A lone phenylalanine, set on a helix beside a run of small alanines, stands out at this site on the HTH merR-type domain of MerD, a transcriptional regulator from Pseudomonas aeruginosa. The binder is a 123-residue nanobody. All structures and binding effects here come from calculation, not experiment.

Target: AYPVSRLALDAGVSVHIVRDYLLRGLLRPVACTPGGYGLFDDAALQRLCFVRAAFEAGIGLDALARLCRA

Starting nanobody: EVQLVESGGGLVKPGGSLRLSCAASGFTDDTLLEAWFRQAPGKEREFVSAISDKDIISYADSVKGRFTISRDNAKNSLYLQMNSLRAEDTAVYYCARLVVVRVGGGIGAIFYWGQGTLVTVSS

Co-folded model of the target and the binder:
């Protein structure tokens, strides 16, 4: 598990974009630190890459939120 | 070698129906999403419908209630049933597949695209 900055780096997006996706429910941390910071795993990275690629292809955020529903 | 081949396009009158098919071959990586997009003359490509690897379906507002996406995993095929067709549905329809790619120690995702099949809705 790793912090949001590493997740963003590995996906090639800004931390701002990752935080926006978290607020929209498109991503979810696997755990939180005692200080309240989110931790992420490779499943979260795959989800982020999926959301980014789909959004760039022209799939709107409402459609993406539906497709990412747990 | 990966390949997506669309078929089923043609000329149809308004109110008619068509069923598009997309045969996939050569994919060995995990598929995250299978989708239909379309591009009308002079316009940007637009999303039509998608089905995820967990069978969750989404449609563009303009086609909800008229189009139905489906998948047959045994035939490695994706379908789009198009009913109540309108002139505005005239476009080249593209099958697309979003797959996981692994490069070095990283994980990514890329779309593969078919060549497209033309749907013309005209009186």
């Amino acid at each position: 598990a790793y912090p949001v900055s590493r997740l963003a780096l590995d996906a090639g997006v800004s931390v701002h974009i990752v935080r926006d996706y978290l607020l929209r429910g498109l991503l979810r941390p696997v755990a939180c630190t005692p200080g309240g910071y989110g931790l992420f795993d490779d499943a979260a990275l795959q989800r982020l890459c999926f959301v980014r690629a789909a959004f760039e292809a022209g799939i709107g955020l409402d459609a993406l939120a539906r497709l990412c529903r747990a | 070698e990966v390949q997506l081949v669309e078929s089923g396009g043609g000329l149809v009158k308004p109110g008619g129906s068509l069923r598009l098919s997309c045969a996939a071959s050569g994919f060995t990586d995990d598929t995250l999403l299978e989708a239909w997009f379309r591009q009308a003359p002079g316009k940007e490509r637009e999303f039509v419908s998608a089905i995820s690897d967990k069978d969750i379906i989404s449609y563009a507002d303009s086609v909800k209630g008229r189009f139905t996406i489906s998948r047959d995993n045994a035939k490695n095929s994706l379908y789009l049933q198009m009913n109540s067709l309108r002139a505005e549905d005239t476009a080249v329809y593209y099958c697309a597949r979003l797959v996981v790619v692994r490069v070095g120690g990283g994980i990514g995702a890329i779309f593969y695209w078919g060549q497209g099949t033309l749907v013309t809705v005209s009186s």

Numbering runs sequentially along each chain, without an antibody scheme. At the start, binder Leu32, Leu33 and Leu98 surround that phenylalanine, Phe50. CDR3 follows the target helix from Asp42 to Ala57, framework aromatics cover target Ala57 and Ile59, and CDR2 meets target Arg66, Leu67 and Arg69.

## Variant 1: position 111

Phe111Trp is predicted to boost binding slightly. The phenylalanine lies against target Ala53, Ala54 and Ala57; tryptophan trades Ala54 for Ile59 and hydrogen-bonds to the Ala53 backbone. The indole's greater reach and NH donor probably suit a patch where small side chains leave the backbone accessible. This becomes the incumbent, the design on which further edits are made.

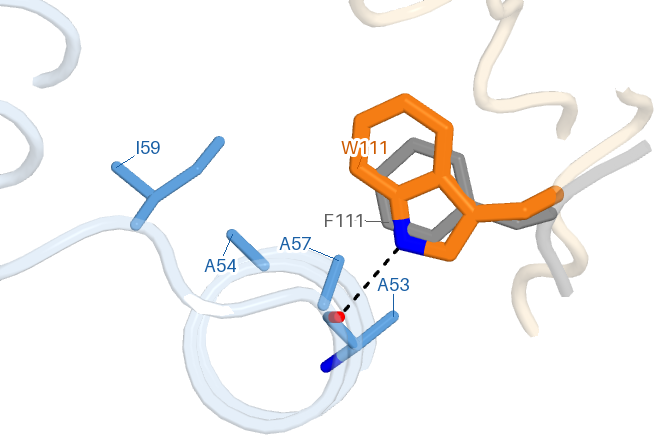
Phe111Trp, with the old side chain gray, the new one orange, and target Ala53, Ala54, Ala57 and Ile59 blue. In every panel, a dashed line is a polar contact in that particular model; the text counts only contacts that most of the models share.

## Variant 2: positions 29, 108, 111

Asp29Phe + Gly108His + Trp111Phe leaves predicted binding about level, so the incumbent stays. Neither Phe29 nor His108 holds a steady contact with the target. The indole's hydrogen bond goes, perhaps offset as binder Arg45 bonds to the target's Ala57 backbone and binder Arg102 pairs with target Asp42.

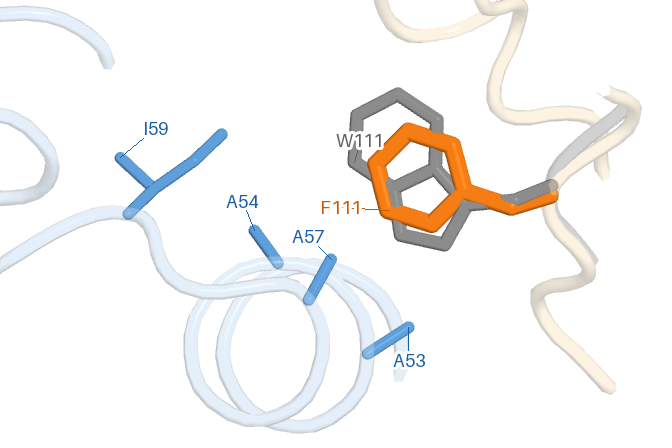
Trp111Phe beside target Ala53, Ala54, Ala57 and Ile59.

## Variant 3: positions 106, 107, 108

Gly106Leu + Ile107Pro + Gly108His outperforms the incumbent in silico. Leucine reaches target Asp10, where glycine offered nothing, and proline rests on target Leu45 and Gln46 instead of isoleucine's Asp42 and Gln46. The histidine finds no steady partner. Binder Arg102 gains a salt bridge to target Asp42 and a hydrogen bond to Gln46. Replacing two glycines and adding proline may stiffen the loop in a useful shape, though no edit can be credited alone. All three carry forward.

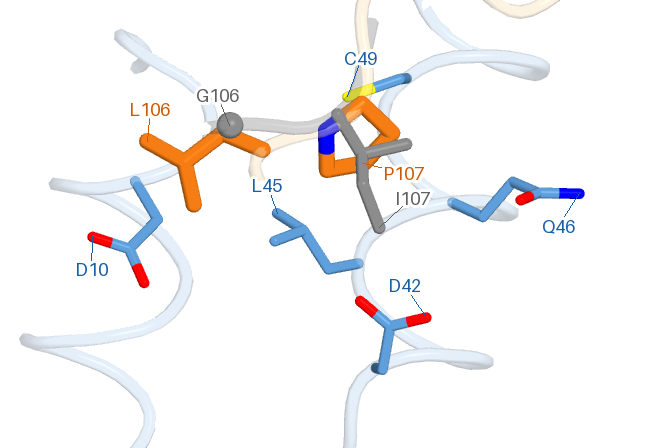
Ile107Pro and Gly106Leu with target Asp10, Asp42, Leu45, Gln46 and Cys49.

## Variant 4: positions 55, 58, 100

Asp55Gly + Ser58Ala + Val100Leu is a slightly better predicted binder and becomes the incumbent. Binder position 55 stays off the interface. Alanine keeps serine's contacts with target Ala63 and Leu67 but drops Arg66, while leucine, like valine, leans on target Gln46. Binder Arg102 loses its hydrogen bond to that glutamine. Removing a hydroxyl beside nonpolar residues may help, but the contacts do not settle the cause.

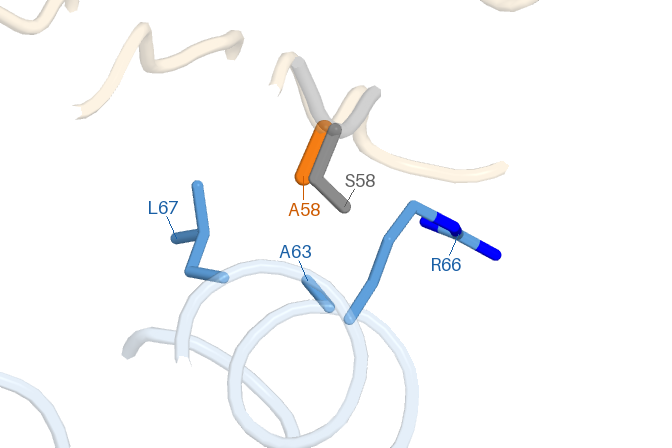
Ser58Ala near target Ala63, Arg66 and Leu67.

## Variant 5: positions 29, 34, 103

Asp29Phe + Glu34Gln + Val103Ile is expected neither to help nor to hurt, and is set aside. None of these positions steadily engages the target before or after, which probably explains the tolerance. New contacts from binder Lys54 and Ile56 to target Ala70 bring no evident benefit.

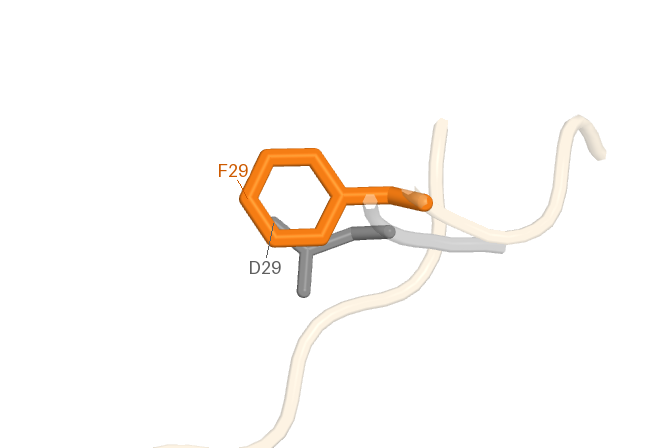
Asp29Phe, with no target residue near enough to draw.

## Variant 6: positions 98, 102, 109

Leu98Phe + Arg102Asn + Ala109Leu is predicted to diminish binding and is dropped. The larger hydrophobes touch more of the target, phenylalanine adding Ala54 and leucine adding Phe50. But short, neutral asparagine cannot keep the salt bridge to target Asp42, and binder Leu100, Leu106 and Pro107 leave target Gln46, Asp10 and Leu45, respectively. Extra central packing seems a poor exchange for the loop's outer grip.

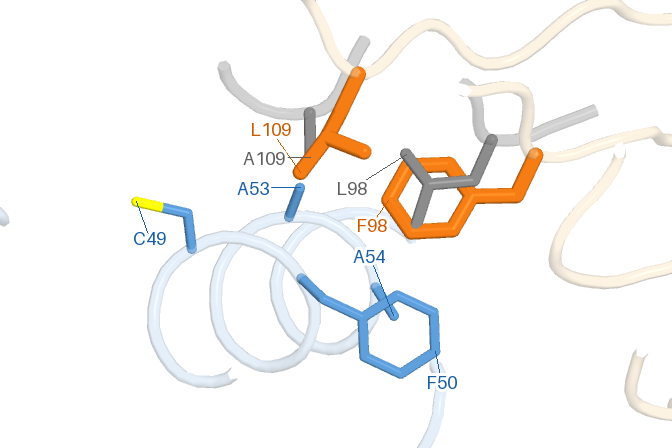
Leu98Phe and Ala109Leu against target Cys49, Phe50, Ala53 and Ala54.

## Variant 7: positions 98, 100, 102

Leu98Phe + Leu100Asp + Arg102Asn is a far poorer predicted binder than the incumbent, which stays. Phenylalanine again adds target Ala54, and the links to target Asp42, Asp10 and Leu45 again vanish. Aspartate only grazes target Gln46, and binder Leu33 leaves target Phe50. With two edits shared with variant 6, the deeper fall may reflect the cost of stripping water from a carboxylate where leucine sat, although binder position 109 differs too.

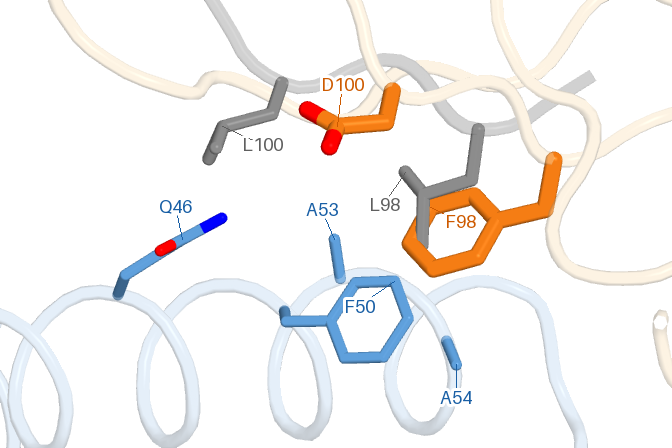
Leu98Phe and Leu100Asp with target Gln46, Phe50, Ala53 and Ala54.

## Variant 8: positions 57, 98, 111

Ile57Phe + Leu98Trp + Trp111Met underperforms in silico and is not kept. Binder Phe57 makes a backbone hydrogen bond to target Arg66, which needs no aromatic ring. The new tryptophan keeps target Phe50 but swaps Ala53 for Ala54 and Ile59, while methionine retains only target Ala57. Both positions thus abandon Ala53, and binder Ala109 leaves target Cys49, suggesting that the relocated bulk seats CDR3 less well.

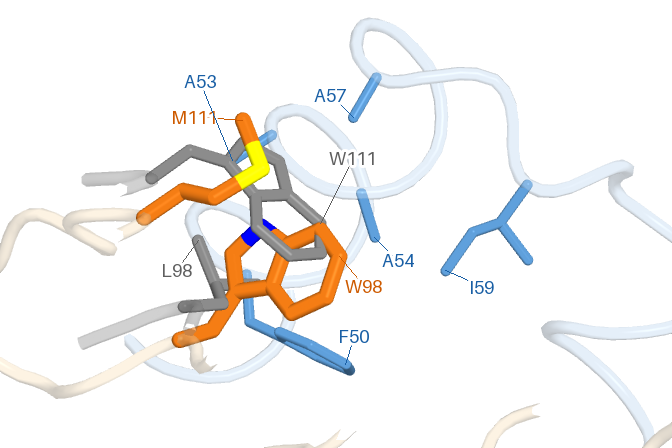
Leu98Trp and Trp111Met beside target Phe50, Ala53, Ala54, Ala57 and Ile59.

## Variant 9: positions 30, 52, 106

With Asp30Arg + Ser52Thr + Leu106Ile, the nanobody is less likely to bind, by the model. Arginine gains a hydrogen bond to target Gln46, and threonine settles on target Leu67, which serine only brushed. However, isoleucine loses leucine's contact with target Asp10, and binder Ala109 parts from target Cys49. Branching nearer the backbone may disturb the loop, but that edit is not tested alone. The incumbent stands.

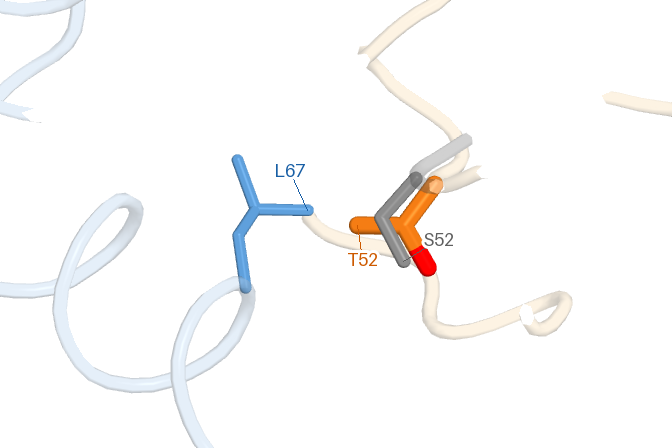
Ser52Thr next to target Leu67.

## Variant 10: positions 33, 50, 58

Leu33Val + Ala50Ile + Ala58Trp roughly matches the incumbent in silico and does not replace it. The shorter valine keeps target Phe50 but loses Leu67, which isoleucine contacts as alanine did. Tryptophan spreads over target Asp62, Ala63 and Arg66 while giving up Leu67. This edge apparently has room for bulk, with gains and losses perhaps cancelling.

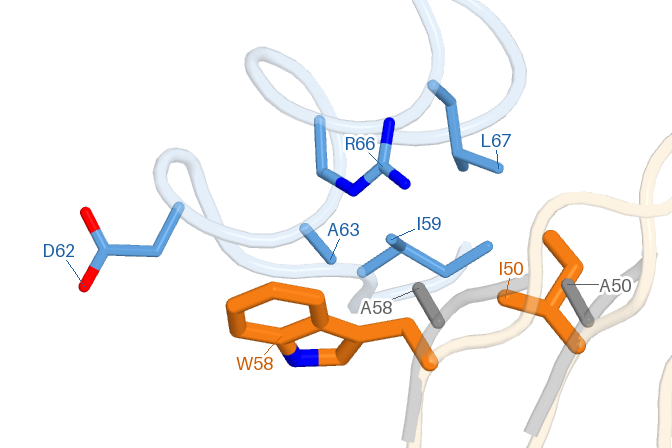
Ala58Trp and Ala50Ile with target Ile59, Asp62, Ala63, Arg66 and Leu67.

## Variant 11: positions 57, 58, 59

Ile57Trp + Ala58Tyr + Tyr59Glu is about as likely to bind as the incumbent, by the model, and is left behind. Binder Trp57 forms a backbone hydrogen bond to target Arg66, and the new tyrosine adds target Asp62 and Arg66 to alanine's contacts. Glutamate might in principle pair with that arginine, which the old tyrosine skimmed, but finds no steady partner.

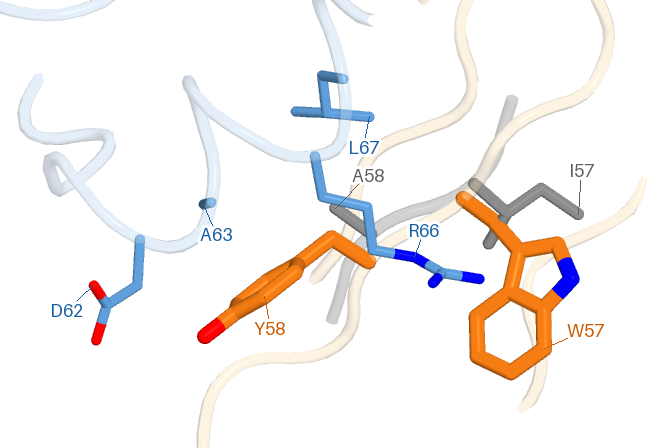
Ala58Tyr and Ile57Trp near target Asp62, Ala63, Arg66 and Leu67.

## Variant 12: positions 52, 102, 109

Ser52Trp + Arg102Lys + Ala109Thr is expected to hurt badly and is discarded. Tryptophan reaches target Phe50, Leu64 and Leu67, but binder Leu33 and Ala50 lose Leu67, as though the ring wedges into existing packing. Lysine keeps arginine's charge yet loses the bridge to target Asp42, perhaps lacking its reach and forked hydrogen-bonding group. Threonine keeps target Cys49 and adds Ala53. The damage cannot be pinned on one edit.

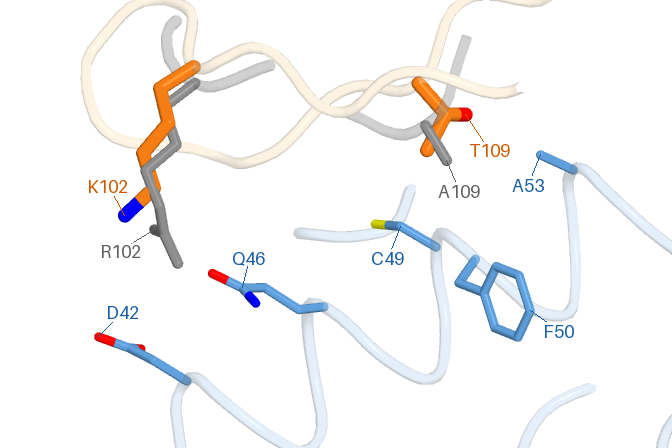
Ala109Thr and Arg102Lys along target Asp42, Gln46, Cys49, Phe50 and Ala53.

## Variant 13: positions 30, 107, 111

Asp30Ile + Pro107Leu + Trp111Phe gives a poorer predicted binder, so the incumbent holds. Binder position 30 remains unengaged, leucine adds target Cys49 to proline's contacts, and phenylalanine forfeits the hydrogen bond to target Ala53. Binder Arg102, though unedited, loses its salt bridge, so proline may help shape the loop that presents it.

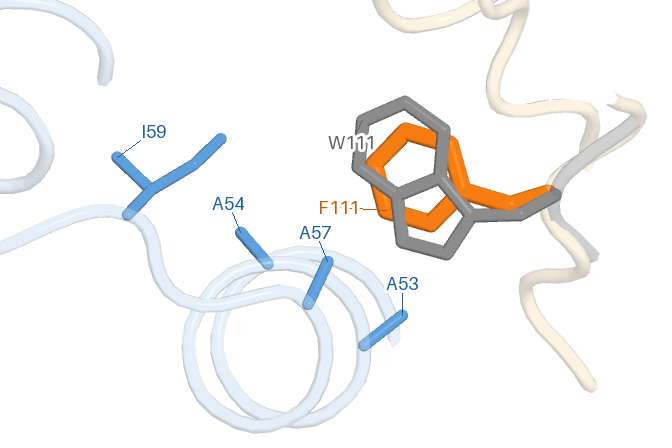
Trp111Phe facing target Ala53, Ala54, Ala57 and Ile59.

## Variant 14: positions 56, 100, 111

Ile56Gln + Leu100Ser + Trp111Leu is predicted to diminish binding and is not adopted. Glutamine hydrogen-bonds to target Arg69 and serine to target Gln46, where their predecessors simply packed. The new leucine scarcely reaches target Ala57, losing the indole's other contacts, and binder Ala109 slips off target Cys49. The new polar bonds, which compete with water, probably cannot repay the lost packing.

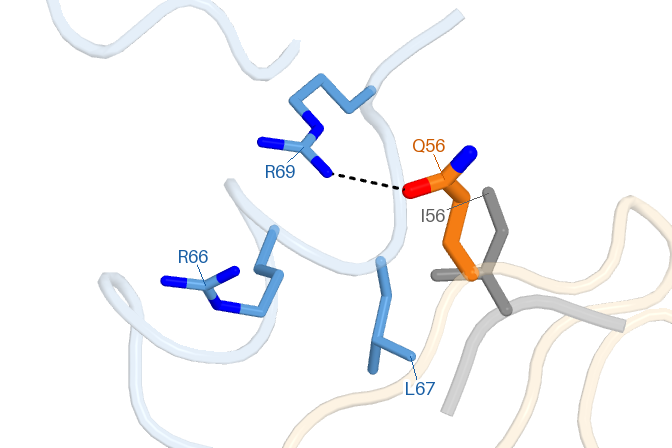
Ile56Gln beside target Arg66, Leu67 and Arg69.

## Variant 15: positions 52, 110, 111

Ser52Thr + Ile110Val + Trp111Phe leaves predicted binding essentially unchanged, and the incumbent remains. Threonine again meets target Leu67, while binder position 110 stays out of steady contact. Phenylalanine loses the hydrogen bond but covers the target's alanines, apparently doing most of tryptophan's job. Binder Leu106 leaves target Asp10, suggesting that contact is dispensable.

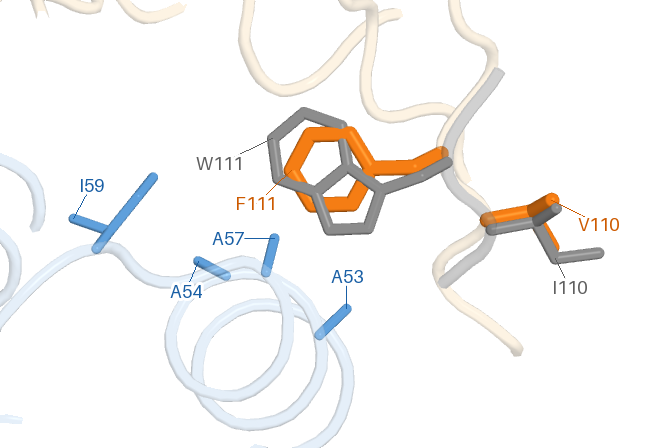
Trp111Phe and Ile110Val with target Ala53, Ala54, Ala57 and Ile59.

## What the target wants

The overall best is variant 4, a far better predicted binder than the start, with a confidently modelled interface. It carries Asp55Gly + Ser58Ala + Val100Leu + Gly106Leu + Ile107Pro + Gly108His + Phe111Trp.

Final nanobody: EVQLVESGGGLVKPGGSLRLSCAASGFTDDTLLEAWFRQAPGKEREFVSAISDKGIIAYADSVKGRFTISRDNAKNSLYLQMNSLRAEDTAVYYCARLVLVRVGGLPHAIWYWGQGTLVTVSS

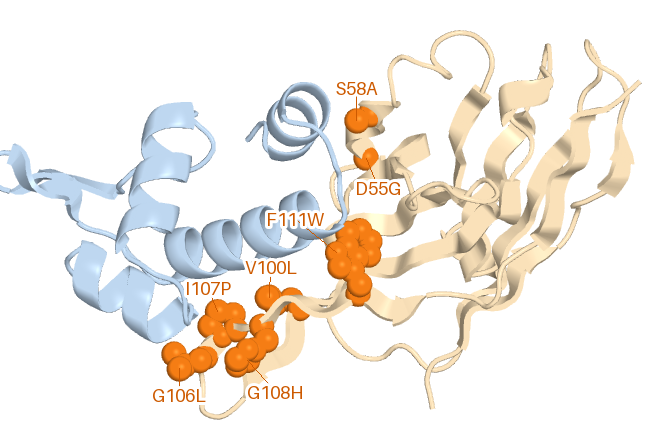
The final complex, with the target pale blue, the binder pale orange, and side chains that differ from the start as orange spheres.

The predictions favor a hydrophobic centre: binder leucines 32, 33 and 98 around target Phe50, and framework Phe37 and Phe47 over target Ile59. At binder position 111 they favor an aromatic ring across the target's alanines, with tryptophan slightly ahead of phenylalanine.

Along the target helix, they favor a CDR3 with nonpolar Leu100, Pro107, small Ala109, and Arg102 paired with target Asp42. Every variant that loses this salt bridge underperforms in silico, although gaining it in variant 2 brings no net advance. Binder position 58 is more permissive, accepting alanine or a large aromatic.

The edits to avoid, each seen only in combination, are aromatics at binder position 98, polar residues at 100, replacements for Arg102, larger residues at 109, nonaromatic ones at 111 and tryptophan at 52. In these models, added contacts generally count for less than keeping CDR3 seated along the helix.